# Side-chain swaps in a minibinder against a DUF6979 family protein

The target was a DUF6979 family protein from Pectobacteriaceae.

Target sequence: MSSAKESVYGSIAIDAVKICHKEGIKPDEAWERVVAGKGKCCPRTAFFGLCEDGWVKGIQDFNYFKKRSPNKCYAVFAAKLIMKSGGDGITPNALWKVVIEGFPGEAKEHNQQMSVVLALKEYGFLNKLP

Starting binder sequence: MEELLKEFEQNDSDNPEKAEEDFRILFAIMLLLAIMLDKKGKLPKDFKEKVKKIRDDFRSNRDKILNTVESIKKHKKKVIKLLKKLVKELNK

A model of the two together, with the target as the first chain:
């Protein structure tokens, strides 16, 4: 069974966090180093949104976005959901379907936003915020 | 899971934003469990229909359901009631 931490953007997110921990650089710099300028916007926005709101262990919250992004909202909600419910065995696509059900309007397409969230949880990098 | 549901049941907030967040989380947990149980062939037909009814009601009446703290709490009770039954089925 493949896991989210073995996915392309799941592994990128994990590697970016490791760089932040080791070198103390900001998560946007770490992410761009790992993707070398070829990354997709949706998983990047999910990653930055989690970091911005303090959901990633060892990464200080920081204000990257001027306005709320739907992909940040989805990622943060997913993090709250899986940290409360456990989320064991859920695939990124199944999680996505559950997450978008709670939000009004046209949902963005799933381009590994949930892979990032699940990978960080599986690797032990998600905080449990109050 | 039972401990989590007790916390939601006992800790009703009068803050609209917190009440809405609590409902959205519980609603999502309900859908997540239903999907997981259905994939394993462990979701009885009557529970599947109850989950669908709550989901369809929310889709059709989202703004009304989330309009007041009282409406949010009313629908939260429906979701918790079903969630308790789903958790018992999962633990069998």
């Amino acid at each position: 069974m493949s896991s989210a931490k073995e996915s392309v953007y799941g592994s990128i997110a994990i590697d970016a966090v490791k760089i932040c921990h080791k070198e103390g650089i900001k998560p946007d710099e770490a992410w761009e180093r790992v993707v070398a300028g070829k990354g997709k916007c949706c998983p990047r926005t999910a990653f930055f949104g989690l970091c911005e709101d303090g959901w990633v262990k060892g990464i200080q919250d920081f204000n990257y976005f001027k306005k709320r992004s739907p992909n940040k909202c989805y990622a943060v909600f997913a993090a709250k959901l899986i940290m409360k419910s456990g989320g064991d065995g859920i695939t990124p696509n199944a999680l996505w379907k559950v997450v978008i059900e709670g939000f009004p309007g046209e949902a963005k397409e799933h381009n590994q936003q949930m892979s990032v969230v699940l990978a960080l949880k599986e690797y032990g990098f998600l905080n449990k915020l109050p | 899971m039972e401990e989590l549901l007790k916390e939601f049941e006992q800790n009703d907030s009068d803050n609209p934003e917190k009440a809405e967040e609590d409902f959205r989380i519980l609603f999502a947990i309900m859908l997540l469990l239903a999907i997981m149980l259905d994939k394993k062939g462990k979701l009885p037909k009557d529970f599947k229909e109850k989950v669908k009814k709550i989901r369809d009601d929310f889709r059709s009446n989202r703004d009304k359901i989330l309009n007041t703290v009282e409406s949010i709490k009313k629908h939260k009770k429906k979701v918790i009631k079903l969630l308790k039954k789903l958790v018992k089925e999962l633990n069998k």

All structures, and all gains, losses and neutral effects, were computed rather than measured.

## R24H/I25R/A28I

The first candidate changed three helix 2 residues that lay against target F77. Binder R24 also hydrogen-bonded to the target's G102 backbone, I25 touched target K80 and L81, and A28 touched L81. Taking on R24H/I25R/A28I brought a large predicted loss of binding. No reliable complex emerged. Placing arginine near a target lysine, or a branched residue at 28, may have contributed. The starting sequence remained the working design.

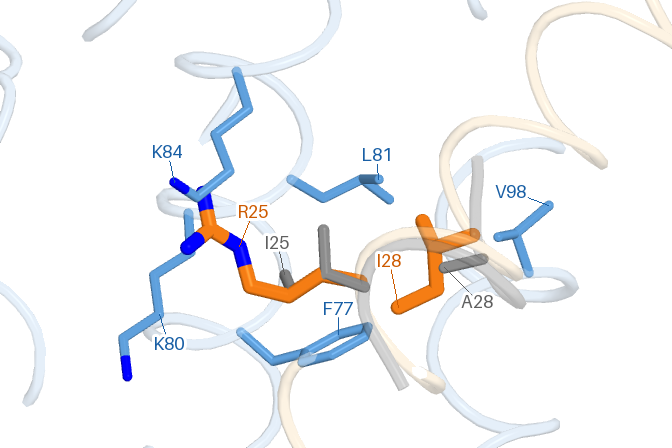
A28I and I25R, laid onto the earlier pose beside target F77, K80 and L81, with old side chains gray, new ones orange and target residues blue. In every panel, a dashed line is a polar contact in that particular model; the text goes by what most predictions agree on, which may be fewer bonds.

## R24D/A28S/I35F

Binder R24 and A28 both rested on target F77, while I35, farther along helix 2, grazed target A94 and V98. The computed outcome of R24D/A28S/I35F was a large loss of binding, and the swaps were dropped. The binder could not be placed with confidence. Aspartate and serine plausibly suited the nonpolar surface around F77 poorly.

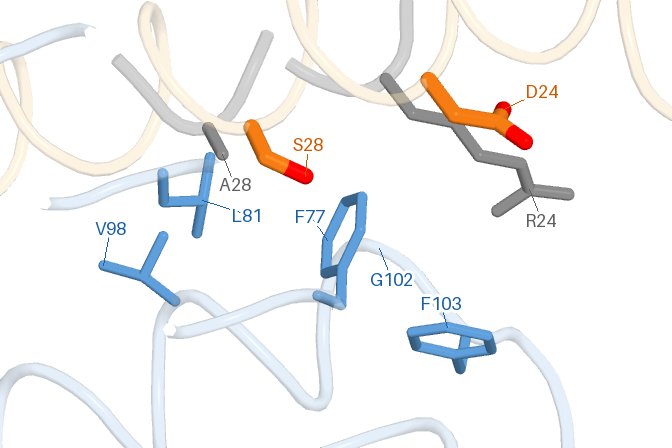
A28S and R24D beside target F77, L81 and G102.

## F27I/A28Q/R62H

Binder F27 touched target E101, and A28 touched target F77 and L81. On helix 3, R62 met target P104 and hydrogen-bonded to the E101 and G102 backbone. F27I/A28Q/R62H had a severe predicted cost for complex formation and was discarded. Without a dependable pose the cause stayed uncertain, although burying glutamine's amide against hydrophobic residues could have been unfavorable.

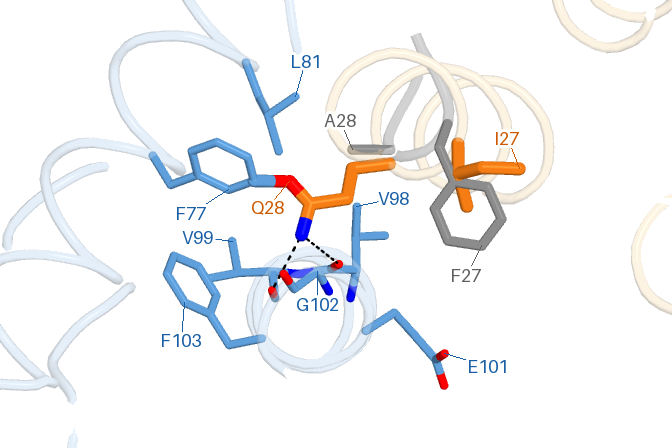
A28Q and F27I beside target F77, L81 and E101.

## L4N/R24N/I25L

On helix 1, binder L4 lay against target K84, while R24 and I25 shared target F77. Incorporating L4N/R24N/I25L left predicted affinity about the same, so the working design stood. Binder N4 hydrogen-bonded to the K84 backbone, L25 reached K84, and E7 formed a salt bridge with it. However, N24 touched target G102 without the former hydrogen bond, and binder R55 and R62 lost interactions with target E101. These changes may have offset each other.

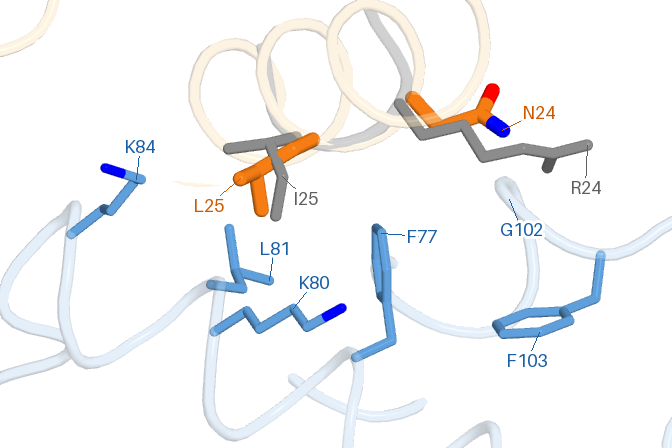
I25L and R24N beside target F77, K80, K84 and G102.

## I29P/L31F/I35Y

Along helix 2, I29 contacted target L81 and S85, L31 contacted target V98 and E101, and I35 brushed target A94 and V98. I29P/L31F/I35Y yielded a binder predicted to grip far less firmly, and it was set aside. Binder Y35 reached target I90 and A94, but P29 lost S85, F31 lost V98, and the binder shifted position. Proline, which lacks a backbone hydrogen-bond donor, probably disturbed the main binding helix.

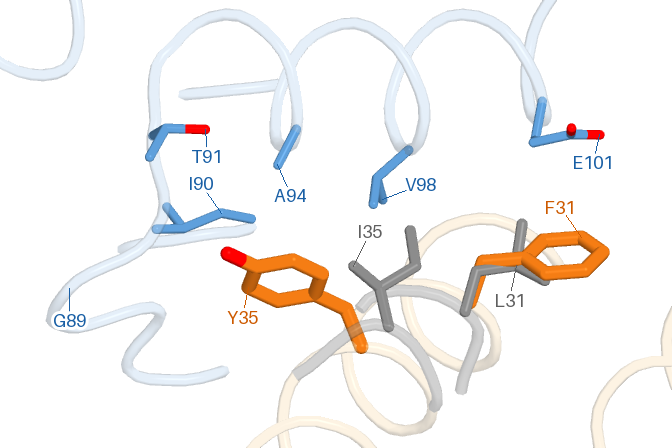
L31F and I35Y beside target I90, A94, V98 and E101.

## L31R/K39T/R59H

Binder L31 rested on target V98 and E101, K39 skimmed target T91, and R59 on helix 3 formed a salt bridge with E101. With L31R/K39T/R59H, the modelled result was no real change in binding, and the swaps were not kept. H59 touched E101 without a salt bridge, while R31 supplied one, though close to the target's positively charged K97. One charge pair apparently substituted for another.

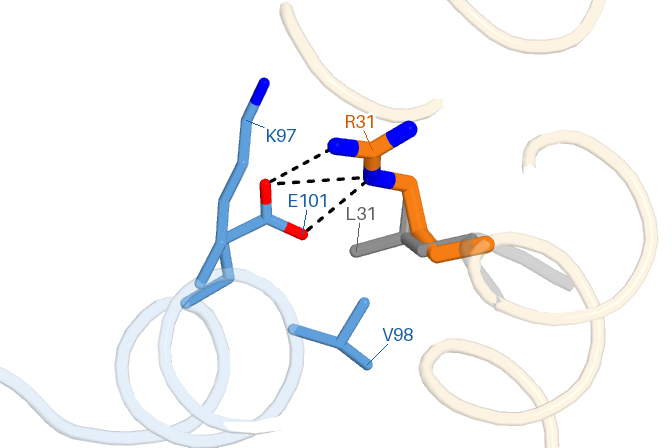
L31R beside target K97, V98 and E101.

## E21D/A28M/I29L

On helix 2, E21 formed a salt bridge with target K80, A28 touched target F77 and L81, and I29 touched target L81 and S85. The predicted outcome of E21D/A28M/I29L was a gain in binding, and this candidate became the working design.

M28 kept alanine's contacts and extended to target V98, V99, G102 and F103. D21 traded the salt bridge for contact with F77, and L29 retained only L81. Methionine's long, flexible side chain probably filled hydrophobic space that alanine had left empty, although its contribution was not isolated.

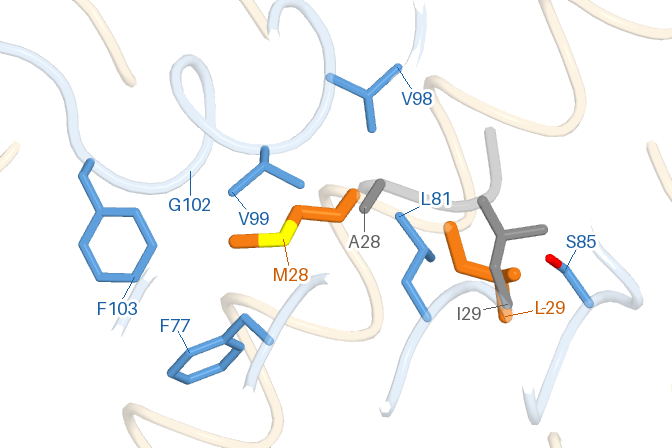
A28M and I29L beside target F77, L81, V98, V99 and F103.

## L31V/R55K/F58I

Binder L31 and R55 both touched target E101, and F58 on helix 3 covered target G102 and P104. The computed consequence of L31V/R55K/F58I for complex formation was a loss, so the working design was retained. K55 formed a salt bridge with E101, but binder R59 lost its own, and I58 made no lasting contact. Isoleucine may have been too short to replace the aromatic ring.

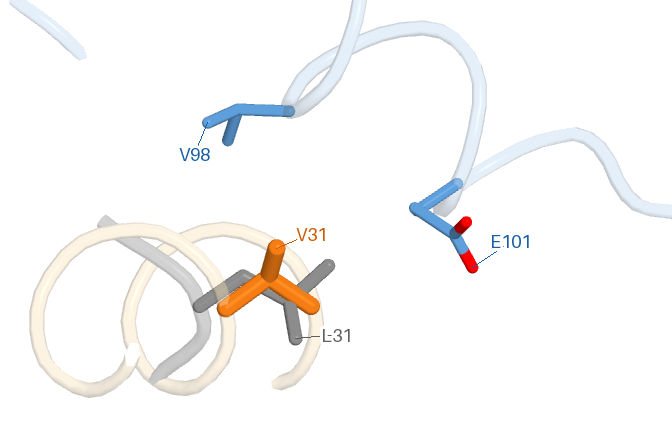
L31V beside target V98 and E101.

## M1A/L4I/M28Y

Near the binder's N terminus, M1 touched target S85 and L4 touched target K84, while M28 sat among target F77, L81, V98 and F103. Incorporating M1A/L4I/M28Y sharply reduced predicted affinity, and the candidate was dropped. No trustworthy pose was found. Tyrosine's rigid ring and hydroxyl may not have fitted where methionine could bend into place.

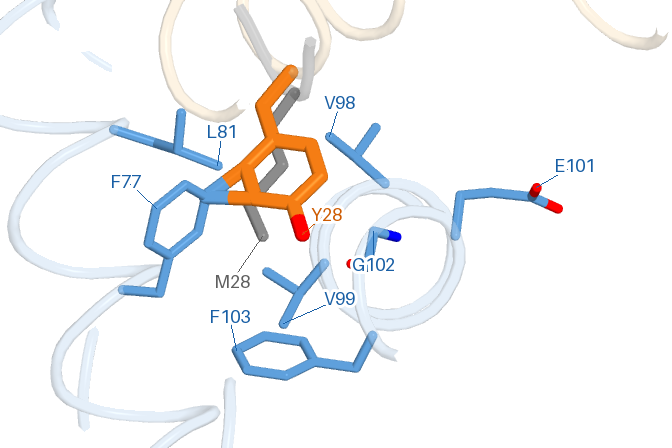
M28Y beside target F77, L81, V98 and F103.

## I25V/L29M/R59H

Binder I25 lay against target F77, K80 and K84, L29 touched target L81, and R59 paired with target E101. I25V/L29M/R59H gave a binder expected to hold the target less firmly, and it was not adopted. V25 no longer reached K84, M29 still touched L81, and H59 moved to target F103 and P104, while binder F58 lost its contacts. Reduced packing at 25 and the rearranged helix 3 contacts were both plausible causes.

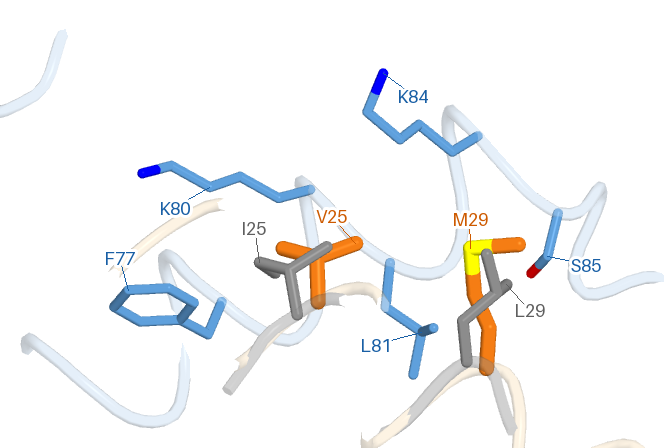
I25V and L29M beside target F77, K80, L81 and K84.

## L4V/I25L/I35V

Binder L4 and I25 shared target K84, with I25 also on target F77 and K80, and I35 lightly touched target V98. Taking on L4V/I25L/I35V improved predicted binding, and all three swaps entered the working design. L25 added target L81 and binder F8 came against K84, whereas V4 only grazed it and V35 made no persistent contact. Leucine may have fitted this surface better, but I25L had also appeared in a neutral candidate, so the accompanying residues probably mattered.

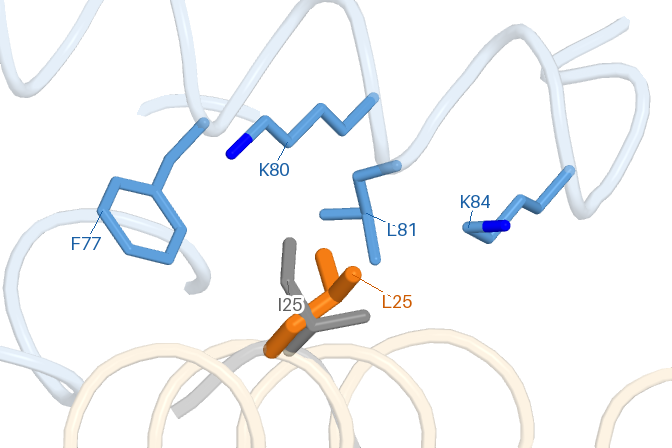
I25L beside target F77, K80, L81 and K84.

## L32Y/K39Q/R62H

On helix 2, L32 touched target L81 and K39 had no stable partner. Binder R62 lay against target P104 and hydrogen-bonded to its backbone. The modelled outcome of L32Y/K39Q/R62H was a loss of binding, and the working design stood. Y32 reached target S85 and I90 and hydrogen-bonded to the G87 and D88 backbone. However, H62 disengaged, and binder F27 and F58 lost target G102. New contacts at one edge seemingly came at the other's expense.

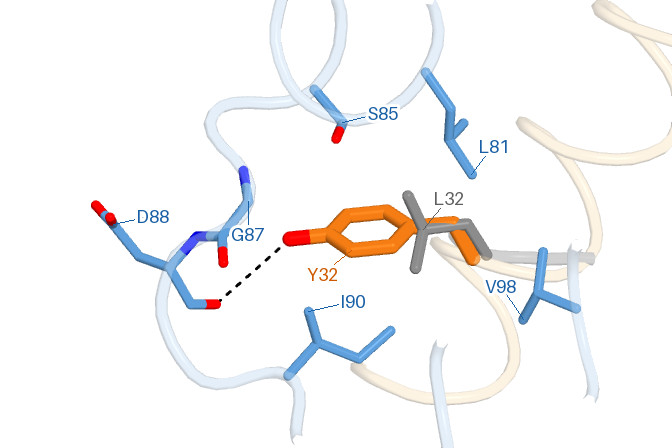
L32Y beside target L81, S85, G87, D88 and I90.

## L32Y/D63K/V69P

Binder L32, on target L81, was replaced again, now alongside D63 in helix 3 and V69 in helix 4, neither of which engaged the target. L32Y/D63K/V69P weakened predicted complex formation and was discarded. Y32 touched target L81, S85 and I90, while binder F27 lost target E101 and G102. Both tyrosine candidates thus separated F27 from G102, suggesting that bulk at 32 unsettled the helix, although proline could also have strained the fold.

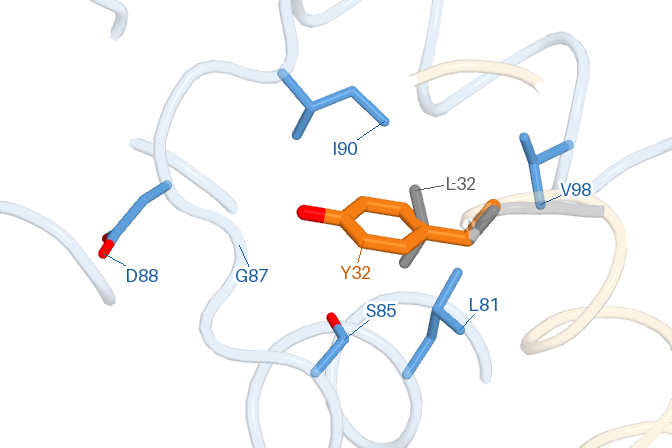
L32Y beside target L81, S85, I90 and V98.

## L25E/F27K/L29I

Binder L25 spanned target F77, K80, L81 and K84, F27 covered target E101 and G102, and L29 touched L81. Incorporating L25E/F27K/L29I greatly lowered computed affinity, and the swaps were dropped. No credible bound arrangement emerged. Although each new charge had an opposite charge nearby on the target, these positions probably depended more on nonpolar packing, which the carbon stems of lysine and glutamate can support.

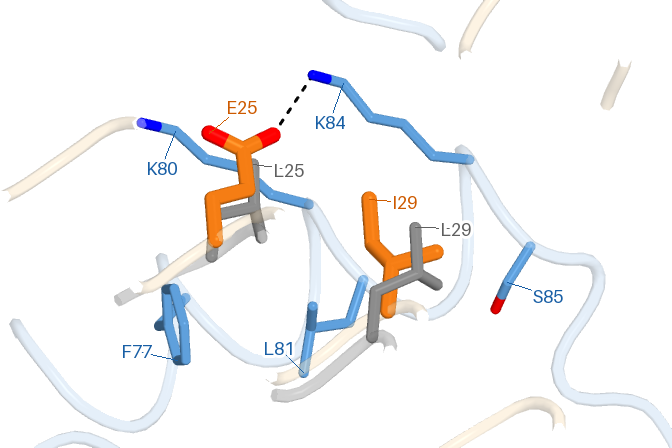
L25E and L29I beside target F77, K80, L81 and K84.

## N15D/M28A/R62H

Binder N15 lay in a loop without steady contact, M28 occupied the target's hydrophobic patch, and R62 held target P104. N15D/M28A/R62H produced a binder predicted to grip much less firmly, and it was not kept. A28 retained target F77 and L81 but lost V98, V99, G102 and F103. D15 remained uninvolved, and H62 only brushed P104. The space vacated by methionine was the likeliest explanation.

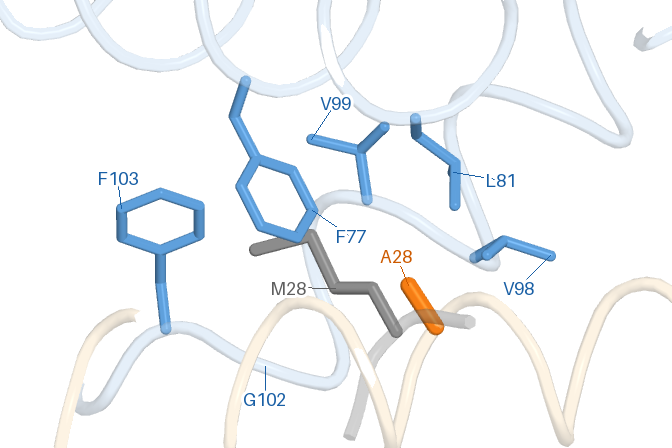
M28A beside target F77, L81, V98, V99 and F103.

## R24W/M28Q/F58S

Binder R24 touched target F77 and F103 and hydrogen-bonded to the backbone of target G102, which binder M28 and F58 also contacted. With R24W/M28Q/F58S, the predicted result was a large loss of binding, leaving the working design unchanged. The complex could not be modelled reliably. Glutamine resembles methionine in length, so its polarity was one suspect, alongside the loss of arginine at 24 and of the ring at 58.

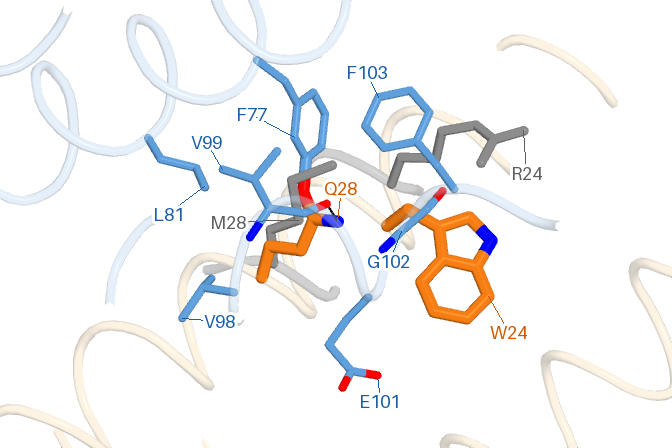
M28Q and R24W beside target F77, L81, G102 and F103.

## L25F/L37A/R62H

Binder L25 lay across target F77, K80, L81 and K84, L37 on the same helix had no regular target partner, and R62 hydrogen-bonded to the target's P104 backbone. The computed outcome of L25F/L37A/R62H was a gain in binding, and the swaps were carried forward.

F25 kept leucine's partners, and H62 touched P104 without the hydrogen bond. Binder R55 gained a salt bridge with target E101, while binder F8 left K84. The broader ring at 25 may have covered the same surface more fully, although no swap was tested alone. The result also showed that H62 could be tolerated.

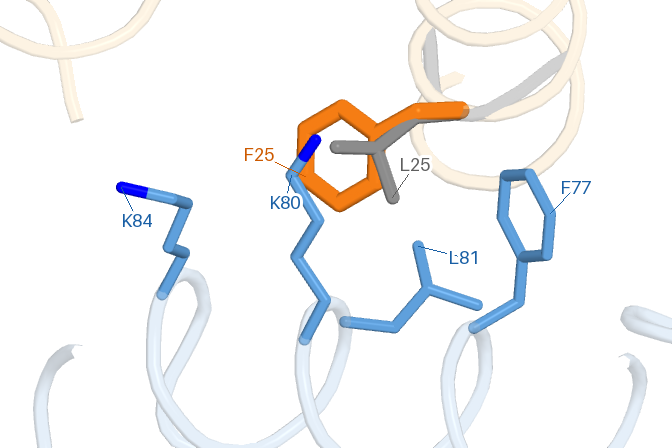
L25F beside target F77, K80, L81 and K84.

## The final design

The best design combined L4V/E21D/I25F/A28M/I29L/I35V/L37A/R62H. It was predicted to bind far better than the starting binder, with a confidently modelled interface.

Final binder sequence: MEEVLKEFEQNDSDNPEKAEDDFRFLFMLMLLLAVMADKKGKLPKDFKEKVKKIRDDFRSNHDKILNTVESIKKHKKKVIKLLKKLVKELNK

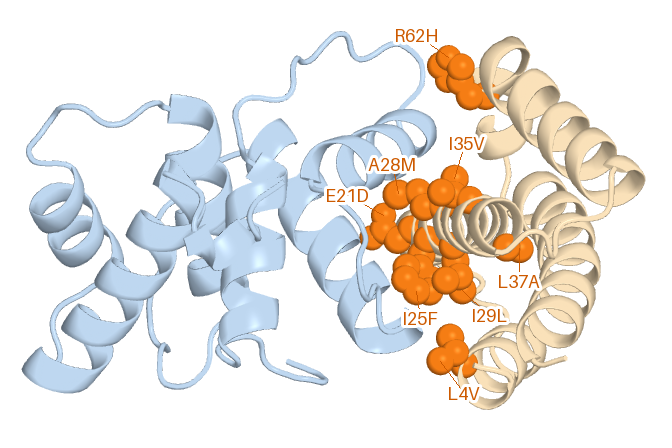
The whole final complex, with the target pale blue, the binder pale orange and side chains that differ from the start as orange spheres.

## What the predictions favored

The predictions favored a largely hydrophobic face on binder helix 2, centered on methionine at 28 reaching target F77, L81, V98, V99, G102 and F103. Position 25 suited a large nonpolar residue, leucine or phenylalanine, against target F77, K80, L81 and K84. Binder F27 and leucines at 29, 31 and 32 completed this face.

Around it, binder R24 hydrogen-bonded to the target's G102 backbone. Helix 3 supplied arginines at 55 and 59 for target E101 and an aromatic ring at 58 for target G102 and P104, while position 62 accepted arginine or histidine.

Because swaps came in groups, the cautions remained inferences. The predictions disfavored small, polar, beta-branched or tyrosine side chains at 28, charge at 25 or 27, tyrosine at 32, and proline within the helices. They also disfavored extra peripheral contacts when these came with weaker packing around target G102.